# Side-chain choices in a minibinder for an ABM domain protein

The target is an ABM domain-containing protein, or possibly one domain of it: MTAVAVLRARAGREAEMREQARSMVAASLAEPGCLSYRNYVDPDDPRAWVVVEEWETREAFEAHLASPHLARSLERTAELLDGPPELRVLTAAG

The binder starts as this helical design of 81 residues: GAREILRQLERLEASGPLKSPEQQAQLRRIARAVARELRRAGHGDEARFVLIFMRIFLKNHDNVKAFVRFAIRLVRRLLAQ

Structure prediction before any mutation:
Amino acid sequence: MTAVAVLRARAGREAEMREQARSMVAASLAEPGCLSYRNYVDPDDPRAWVVVEEWETREAFEAHLASPHLARSLERTAELLDGPPELRVLTAAG
Amino acid sequence: GAREILRQLERLEASGPLKSPEQQAQLRRIARAVARELRRAGHGDEARFVLIFMRIFLKNHDNVKAFVRFAIRLVRRLLAQ
Repeated sequence: MTAVAVLRARAGREAEMREQARSMVAASLAEPGCLSYRNYVDPDDPRAWVVVEEWETREAFEAHLASPHLARSLERTAELLDGPPELRVLTAAG
Repeated sequence: GAREILRQLERLEASGPLKSPEQQAQLRRIARAVARELRRAGHGDEARFVLIFMRIFLKNHDNVKAFVRFAIRLVRRLLAQ
């Protein structure tokens, strides 16, 4: 399954947000069932940071959302963000 | 419905720092209503995320207005469908 998360930085906090978001990659890849975890920039919106995640099962994704390391990361990052990450869960179209 | 939820959120955004217990309770009620509207519209995963992020973001007053702006964006997108 695929999840897309859009993190939107507060104005002037983009570099801090990007550093915090980069620090999540290794920890997420180490989680059971994480198939990939990749960061992207939007060339038309410097405040946006996009994470594309692939999880073997919905259960693995739900464990990620409940994980202590994600909660700690979001608590540290919340002051840098203009609101919670906007999450979409996608299914394969073929 | 979603239009009434949007009006409530816009009033909260226009308010001061949203520090009172009454305002916090109101925002949590509205966030649960946003989650219900998302679920009714077939966005059950997004509805779950609203509740998770509510708990994290509303621990700190400095994040409350950012959460309100996030909720406004979600409801406007829902109304545009």

The target site includes a helical surface bearing Arg58, Phe61, Glu62, Leu65, Leu74, Glu75 and Ala78, a loop from Leu81 to Pro85, and a strand from Glu86 to Val89, along with Met1 and Arg10. The binder faces it with its third and fourth helices. All structures and binding changes here are computed, not measured, and reflect how a prediction model rates each variant's interface.

1. What does valine do in place of Ala66, a fourth-helix residue resting against the target's Asp82? Predicted affinity decreases sharply from the starting design, which remains the current lead. The model cannot place the variant reliably, perhaps because a branched side chain crowds the target's loop.

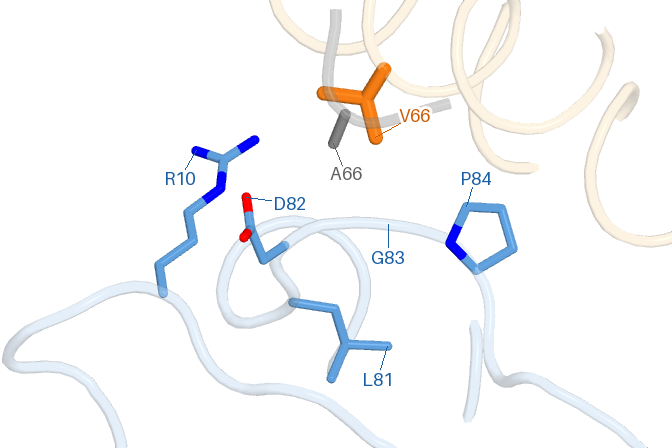
Valine (orange) in place of Ala66 (gray), with target residues in blue, including Asp82, Gly83 and Pro84. The close-ups each come from a single predicted structure, whose polar contacts are dashed; some don't hold up in repeat predictions, and the text doesn't count them.

2. How does the binder fare with valine in place of Phe57, which covers the target's Ala78, Leu81, Gly83 and Pro84 from the third helix? It ranks far worse, with no dependable binding arrangement. Valine is probably too short to span this patch.

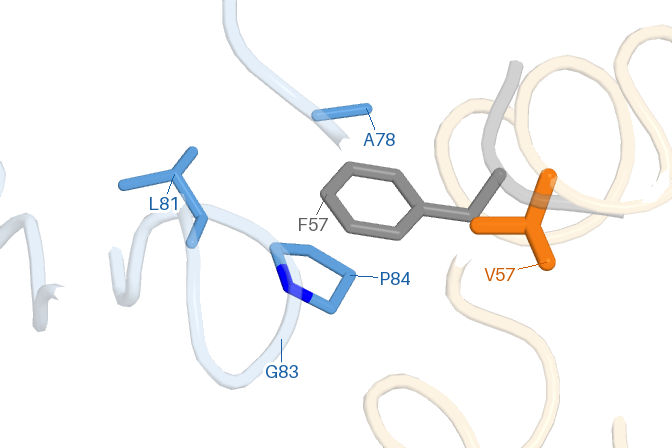
Valine in place of Phe57, overlaid on the earlier pose, with target Ala78, Leu81, Gly83 and Pro84.

3. What about glutamine in place of the binder's Leu74, a fourth-helix residue without a consistent target contact? This design is predicted to bind more tightly and becomes the current lead. Gln74 only grazes the target's Glu86, while binder Ala66 eases away from target Asp82. A polar amide may suit the acidic neighbor, though so faint a contact explains little.

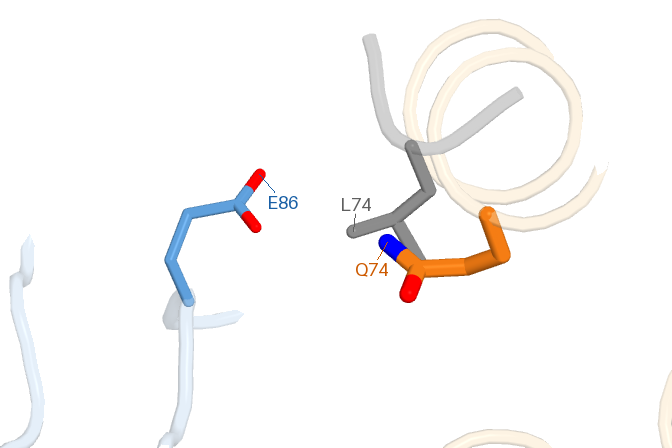
Glutamine in place of binder Leu74, beside target Glu86.

4. What happens with tyrosine in place of Phe49, whose ring projects from the third helix onto target Phe61, Leu65, Leu87 and Val89? The design ranks below the current lead. Tyrosine keeps all of those partners except Val89, and its hydroxyl may sit poorly in such oily surroundings.

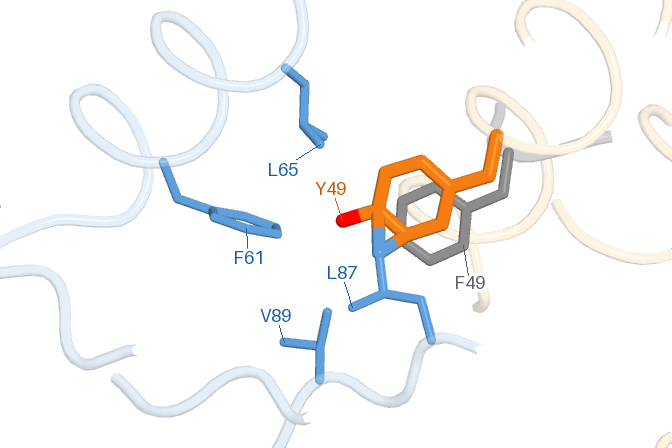
Tyrosine in place of Phe49, with target Phe61, Leu65, Leu87 and Val89.

5. Arg73, on the fourth helix, forms a salt bridge with the target's Glu86, so what does leucine do in its place? The result is expected to be a much weaker binder, and its position on the target is uncertain. Losing the charge pair is a plausible cause.

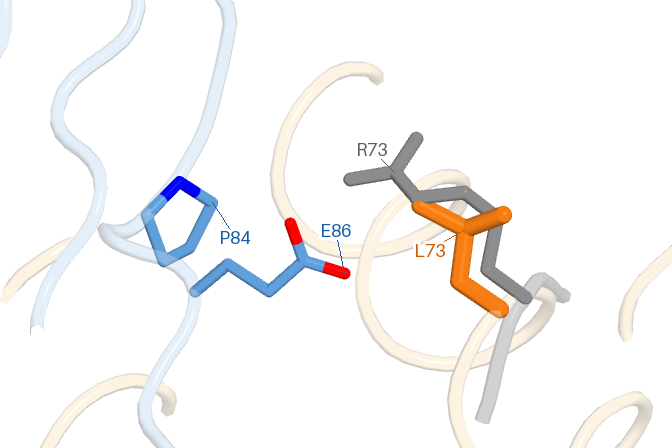
Leucine in place of Arg73, near target Pro84 and Glu86.

6. And aspartate in place of Arg73, reversing the charge that pairs with target Glu86? Predicted affinity decreases, so arginine stays. Asp73 finds no lasting partner, and binder Arg77 also loses its bridge to Glu86. Both replacements suggest that this glutamate favors a positive charge opposite it.

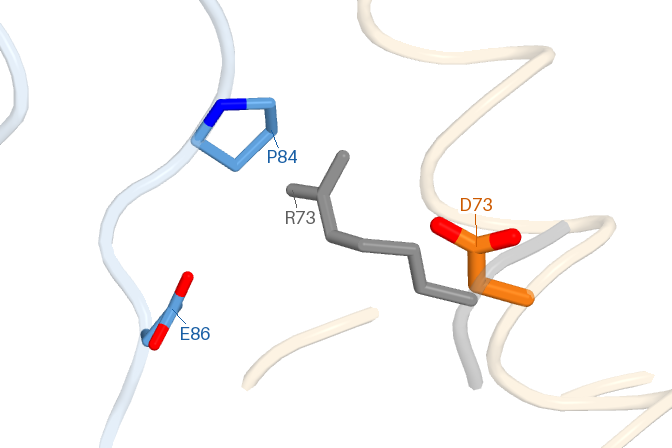
Aspartate in place of Arg73, near target Pro84 and Glu86.

7. What comes of glutamate in place of Asp45, a third-helix residue that bridges to target Arg58 and touches Val89? The design is predicted to bind more weakly. Glu45 keeps both contacts and reaches further across the target's helix, but approaches its negatively charged Glu62. Repulsion may contribute, as may contacts lost by binder Phe49, Asp62 and Asn63.

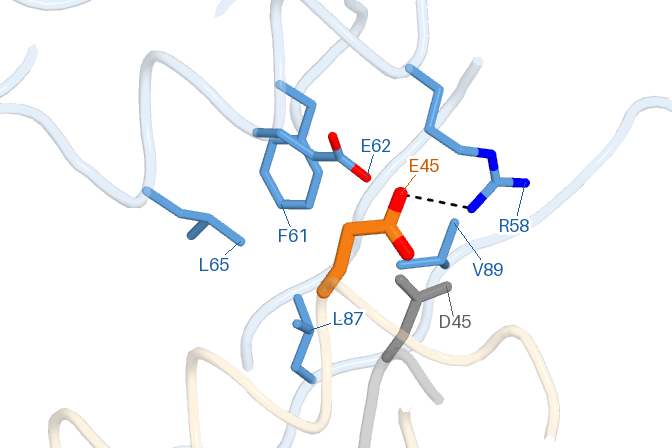
Glutamate in place of Asp45, with target Arg58, Phe61, Glu62, Leu65 and Val89.

8. What is the effect of arginine in place of Asn63, which hydrogen-bonds to target Arg10 and touches Ala78 from the fourth helix? Predicted affinity increases greatly, making this the current lead. Arg63 hydrogen-bonds to the backbone of target Ala78 and Leu81. Arginine's long reach and multiple donors suit backbone carbonyls, apparently outweighing the like charge of target Arg10 and the loss of binder Arg69's salt bridge to Asp82.

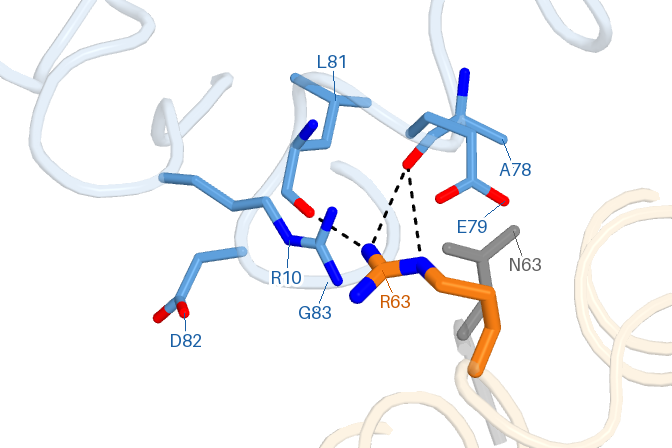
Arginine in place of Asn63, with target Arg10, Ala78, Leu81 and Asp82.

9. How does tyrosine perform in place of Arg77, which pairs with target Glu86 while lying against the positively charged Arg88? The ranking is essentially unchanged, and the current lead keeps arginine. Tyr77 still rests on Arg88, so relief from repulsion and new contacts elsewhere may offset the missing salt bridge.

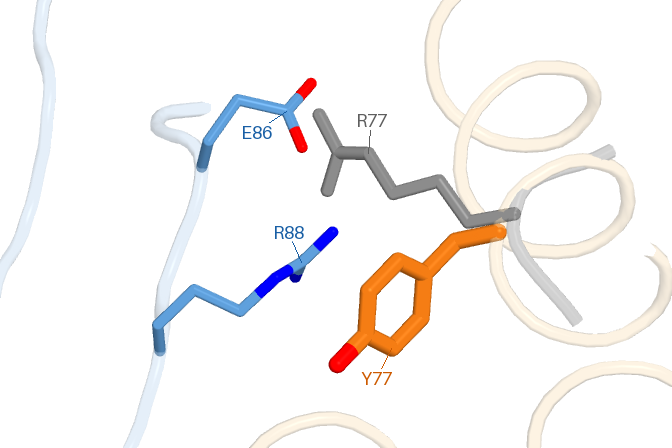
Tyrosine in place of Arg77, beside target Glu86 and Arg88.

10. What about tryptophan in place of Phe49, now lying against target Leu65, Pro85 and Leu87? This design ranks higher and takes over as the current lead. Trp49 retains those partners and hydrogen-bonds to Pro85's backbone, while binder Glu46 gains a bond to the backbone of target Val89. Tryptophan seems to combine a broad nonpolar face with a donor better placed than tyrosine's.

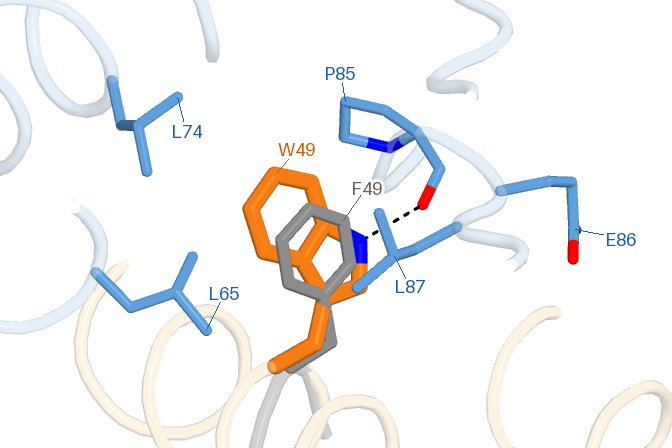
Tryptophan in place of Phe49, with target Leu65, Pro85 and Leu87.

11. What follows from methionine in place of Arg48, which leans from the third helix onto target Leu65? Predicted affinity holds about level, and the replacement is not kept. Methionine makes the same contact, suggesting that a long side chain serves here with or without a charge.

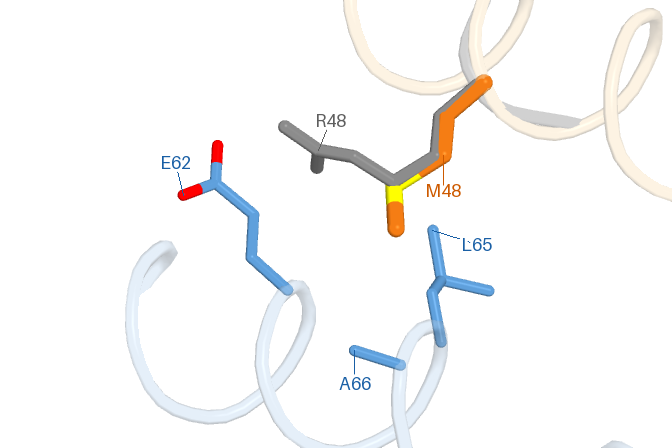
Methionine in place of Arg48, near target Glu62, Leu65 and Ala66.

12. How does tyrosine fare in place of Asp45, which pairs with target Arg58, touches Phe61 and Val89, and sits near Glu62? The design ranks far lower. Tyr45 touches more of the target and hydrogen-bonds to Arg58, but the salt bridge disappears, as do the bonds from binder Glu46 and Trp49 to the target's backbone. The bulky ring may push its neighbors out of position.

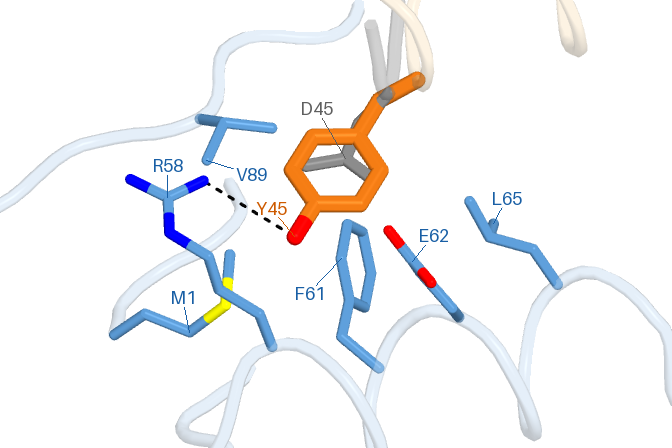
Tyrosine in place of Asp45, with target Met1, Arg58, Phe61, Glu62, Leu65 and Val89.

13. What does isoleucine do in place of Leu27, a second-helix residue with no regular target partner? The design ranks about the same, so leucine stays. Isoleucine is chemically similar and also lies away from the target, which probably explains the tie.

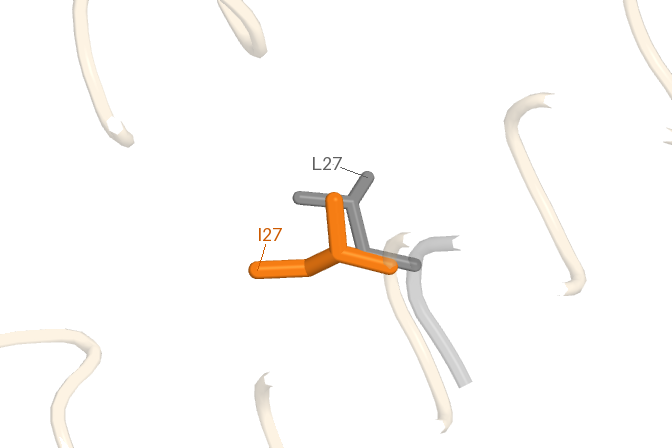
Isoleucine in place of Leu27, with no target residue near enough to show.

14. What happens with lysine in place of Ala66, which now just brushes target Asp82, Gly83 and Pro84? Predicted affinity falls steeply, and the model finds no convincing complex. Although lysine could in principle pair with Asp82, this result and the valine one point to a shortage of room.

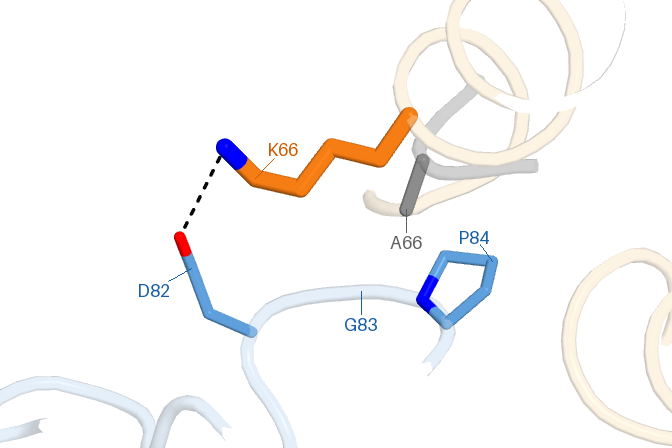
Lysine in place of binder Ala66, near target Asp82, Gly83 and Pro84.

15. And lysine in place of Trp49, which contacts target Leu65 and Leu87 and bonds to Pro85? This is expected to be a far weaker binder, and its contacts cannot be assigned reliably. A flexible, charged chain is probably a poor substitute for a ring on this nonpolar surface.

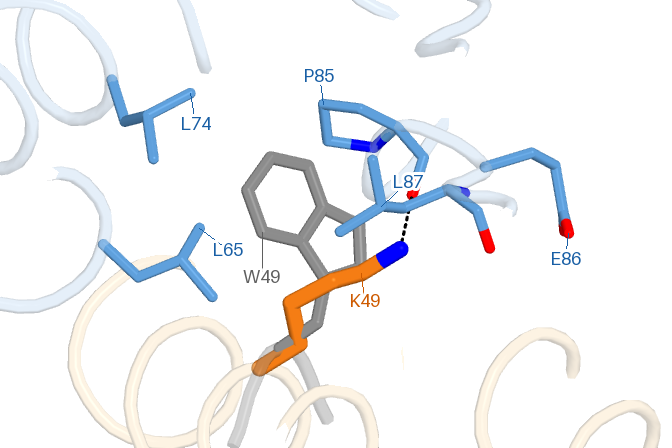
Lysine in place of Trp49, with target Leu65, Pro85 and Leu87.

16. What results from leucine in place of Asp45 together with tryptophan in place of Phe53? The aspartate bridges to target Arg58 near Glu62, and the phenylalanine meets target Leu74, Pro84 and Pro85. The design is predicted to bind more tightly and becomes the current lead. Leu45 nestles against target Met1, Arg58, Phe61, Glu62 and Val89, while Trp53 adds Ala78 and Leu81 to the old ring's partners. Reduced repulsion and wider nonpolar coverage could both help, but neither replacement can be credited alone.

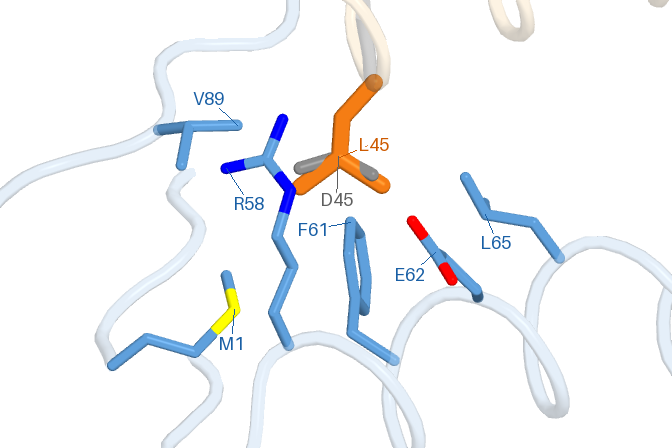
Leucine in place of Asp45, with target Met1, Arg58, Phe61, Glu62 and Val89.

17. How does asparagine do in place of Leu45, amid target Met1, Arg58, Phe61, Glu62 and Val89? It ranks much worse. Asn45 hydrogen-bonds to Glu62 and touches Leu65 but leaves its other partners, and binder Trp49 now meets target Leu70. The binder appears to shift, suggesting that leucine's nonpolar contacts help seat the third helix.

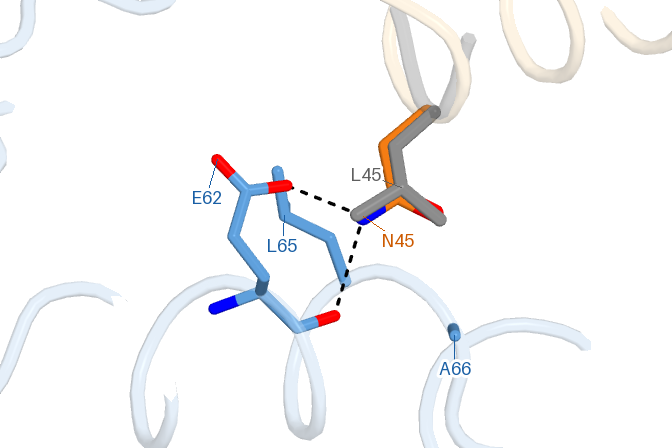
Asparagine in place of Leu45, with the old binder overlaid on the new pose, near target Glu62, Leu65 and Ala66.

18. What about phenylalanine in place of Arg63, which bonds to the backbone of target Ala78 and Leu81 near Arg10? Predicted affinity decreases, and the current lead stands. The ring lies against target Arg10 and Glu79 but cannot donate those hydrogen bonds, the likely reason for the drop.

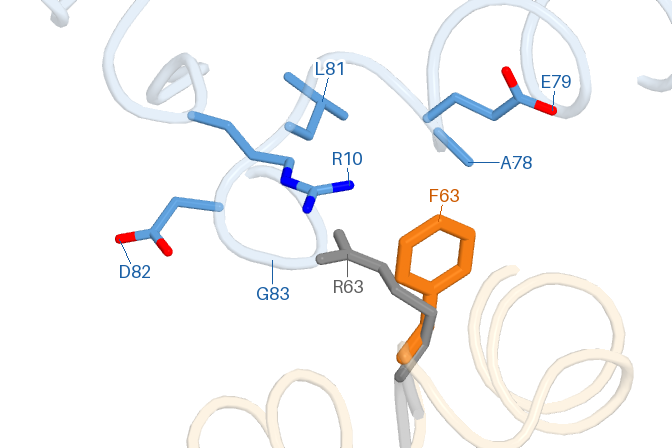
Phenylalanine in place of Arg63, with target Arg10, Ala78, Glu79 and Leu81.

The best overall is design 16, which carries Leu45, Trp49, Trp53, Arg63 and Gln74 and ranks far above the start: GAREILRQLERLEASGPLKSPEQQAQLRRIARAVARELRRAGHGLEARWVLIWMRIFLKNHDRVKAFVRFAIRQVRRLLAQ

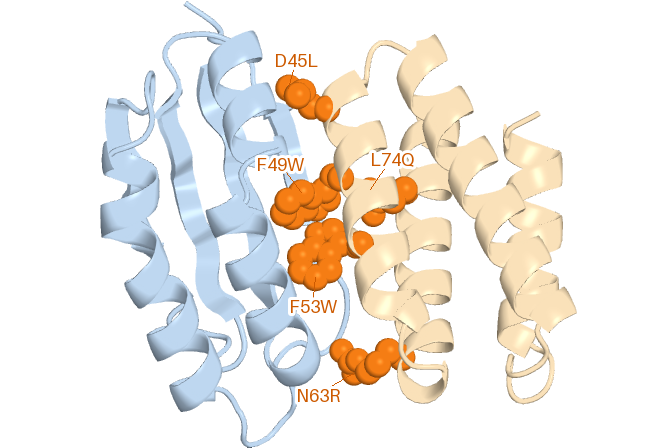
The final complex, with the target pale blue, the binder pale orange and side chains that differ from the start as orange spheres.

Against this target, the predictions favor a largely nonpolar face on the binder's third helix. Position 49 does best with tryptophan, which covers target Leu65 and Leu87 while bonding to Pro85's backbone. Phe57 covers the loop around target Pro84, and Leu45 and Trp53 are favored as a pair. Binder Ile56 and Lys59 complete this face at target Leu74 and Glu75, though neither is varied here.

On the fourth helix, the predictions favor polar partners: Arg63 for the target's backbone at Ala78 and Leu81, and Arg73 and Gln74 for its Glu86, with which they form a salt bridge and a hydrogen bond in the final model. Binder positions 27, 48 and 77 tolerate the replacements tried. The predictions argue against enlarging Ala66, shrinking Phe57, removing the positive charge at 73, or placing phenylalanine at 63, tyrosine or lysine at 49, or glutamate, tyrosine or asparagine at 45.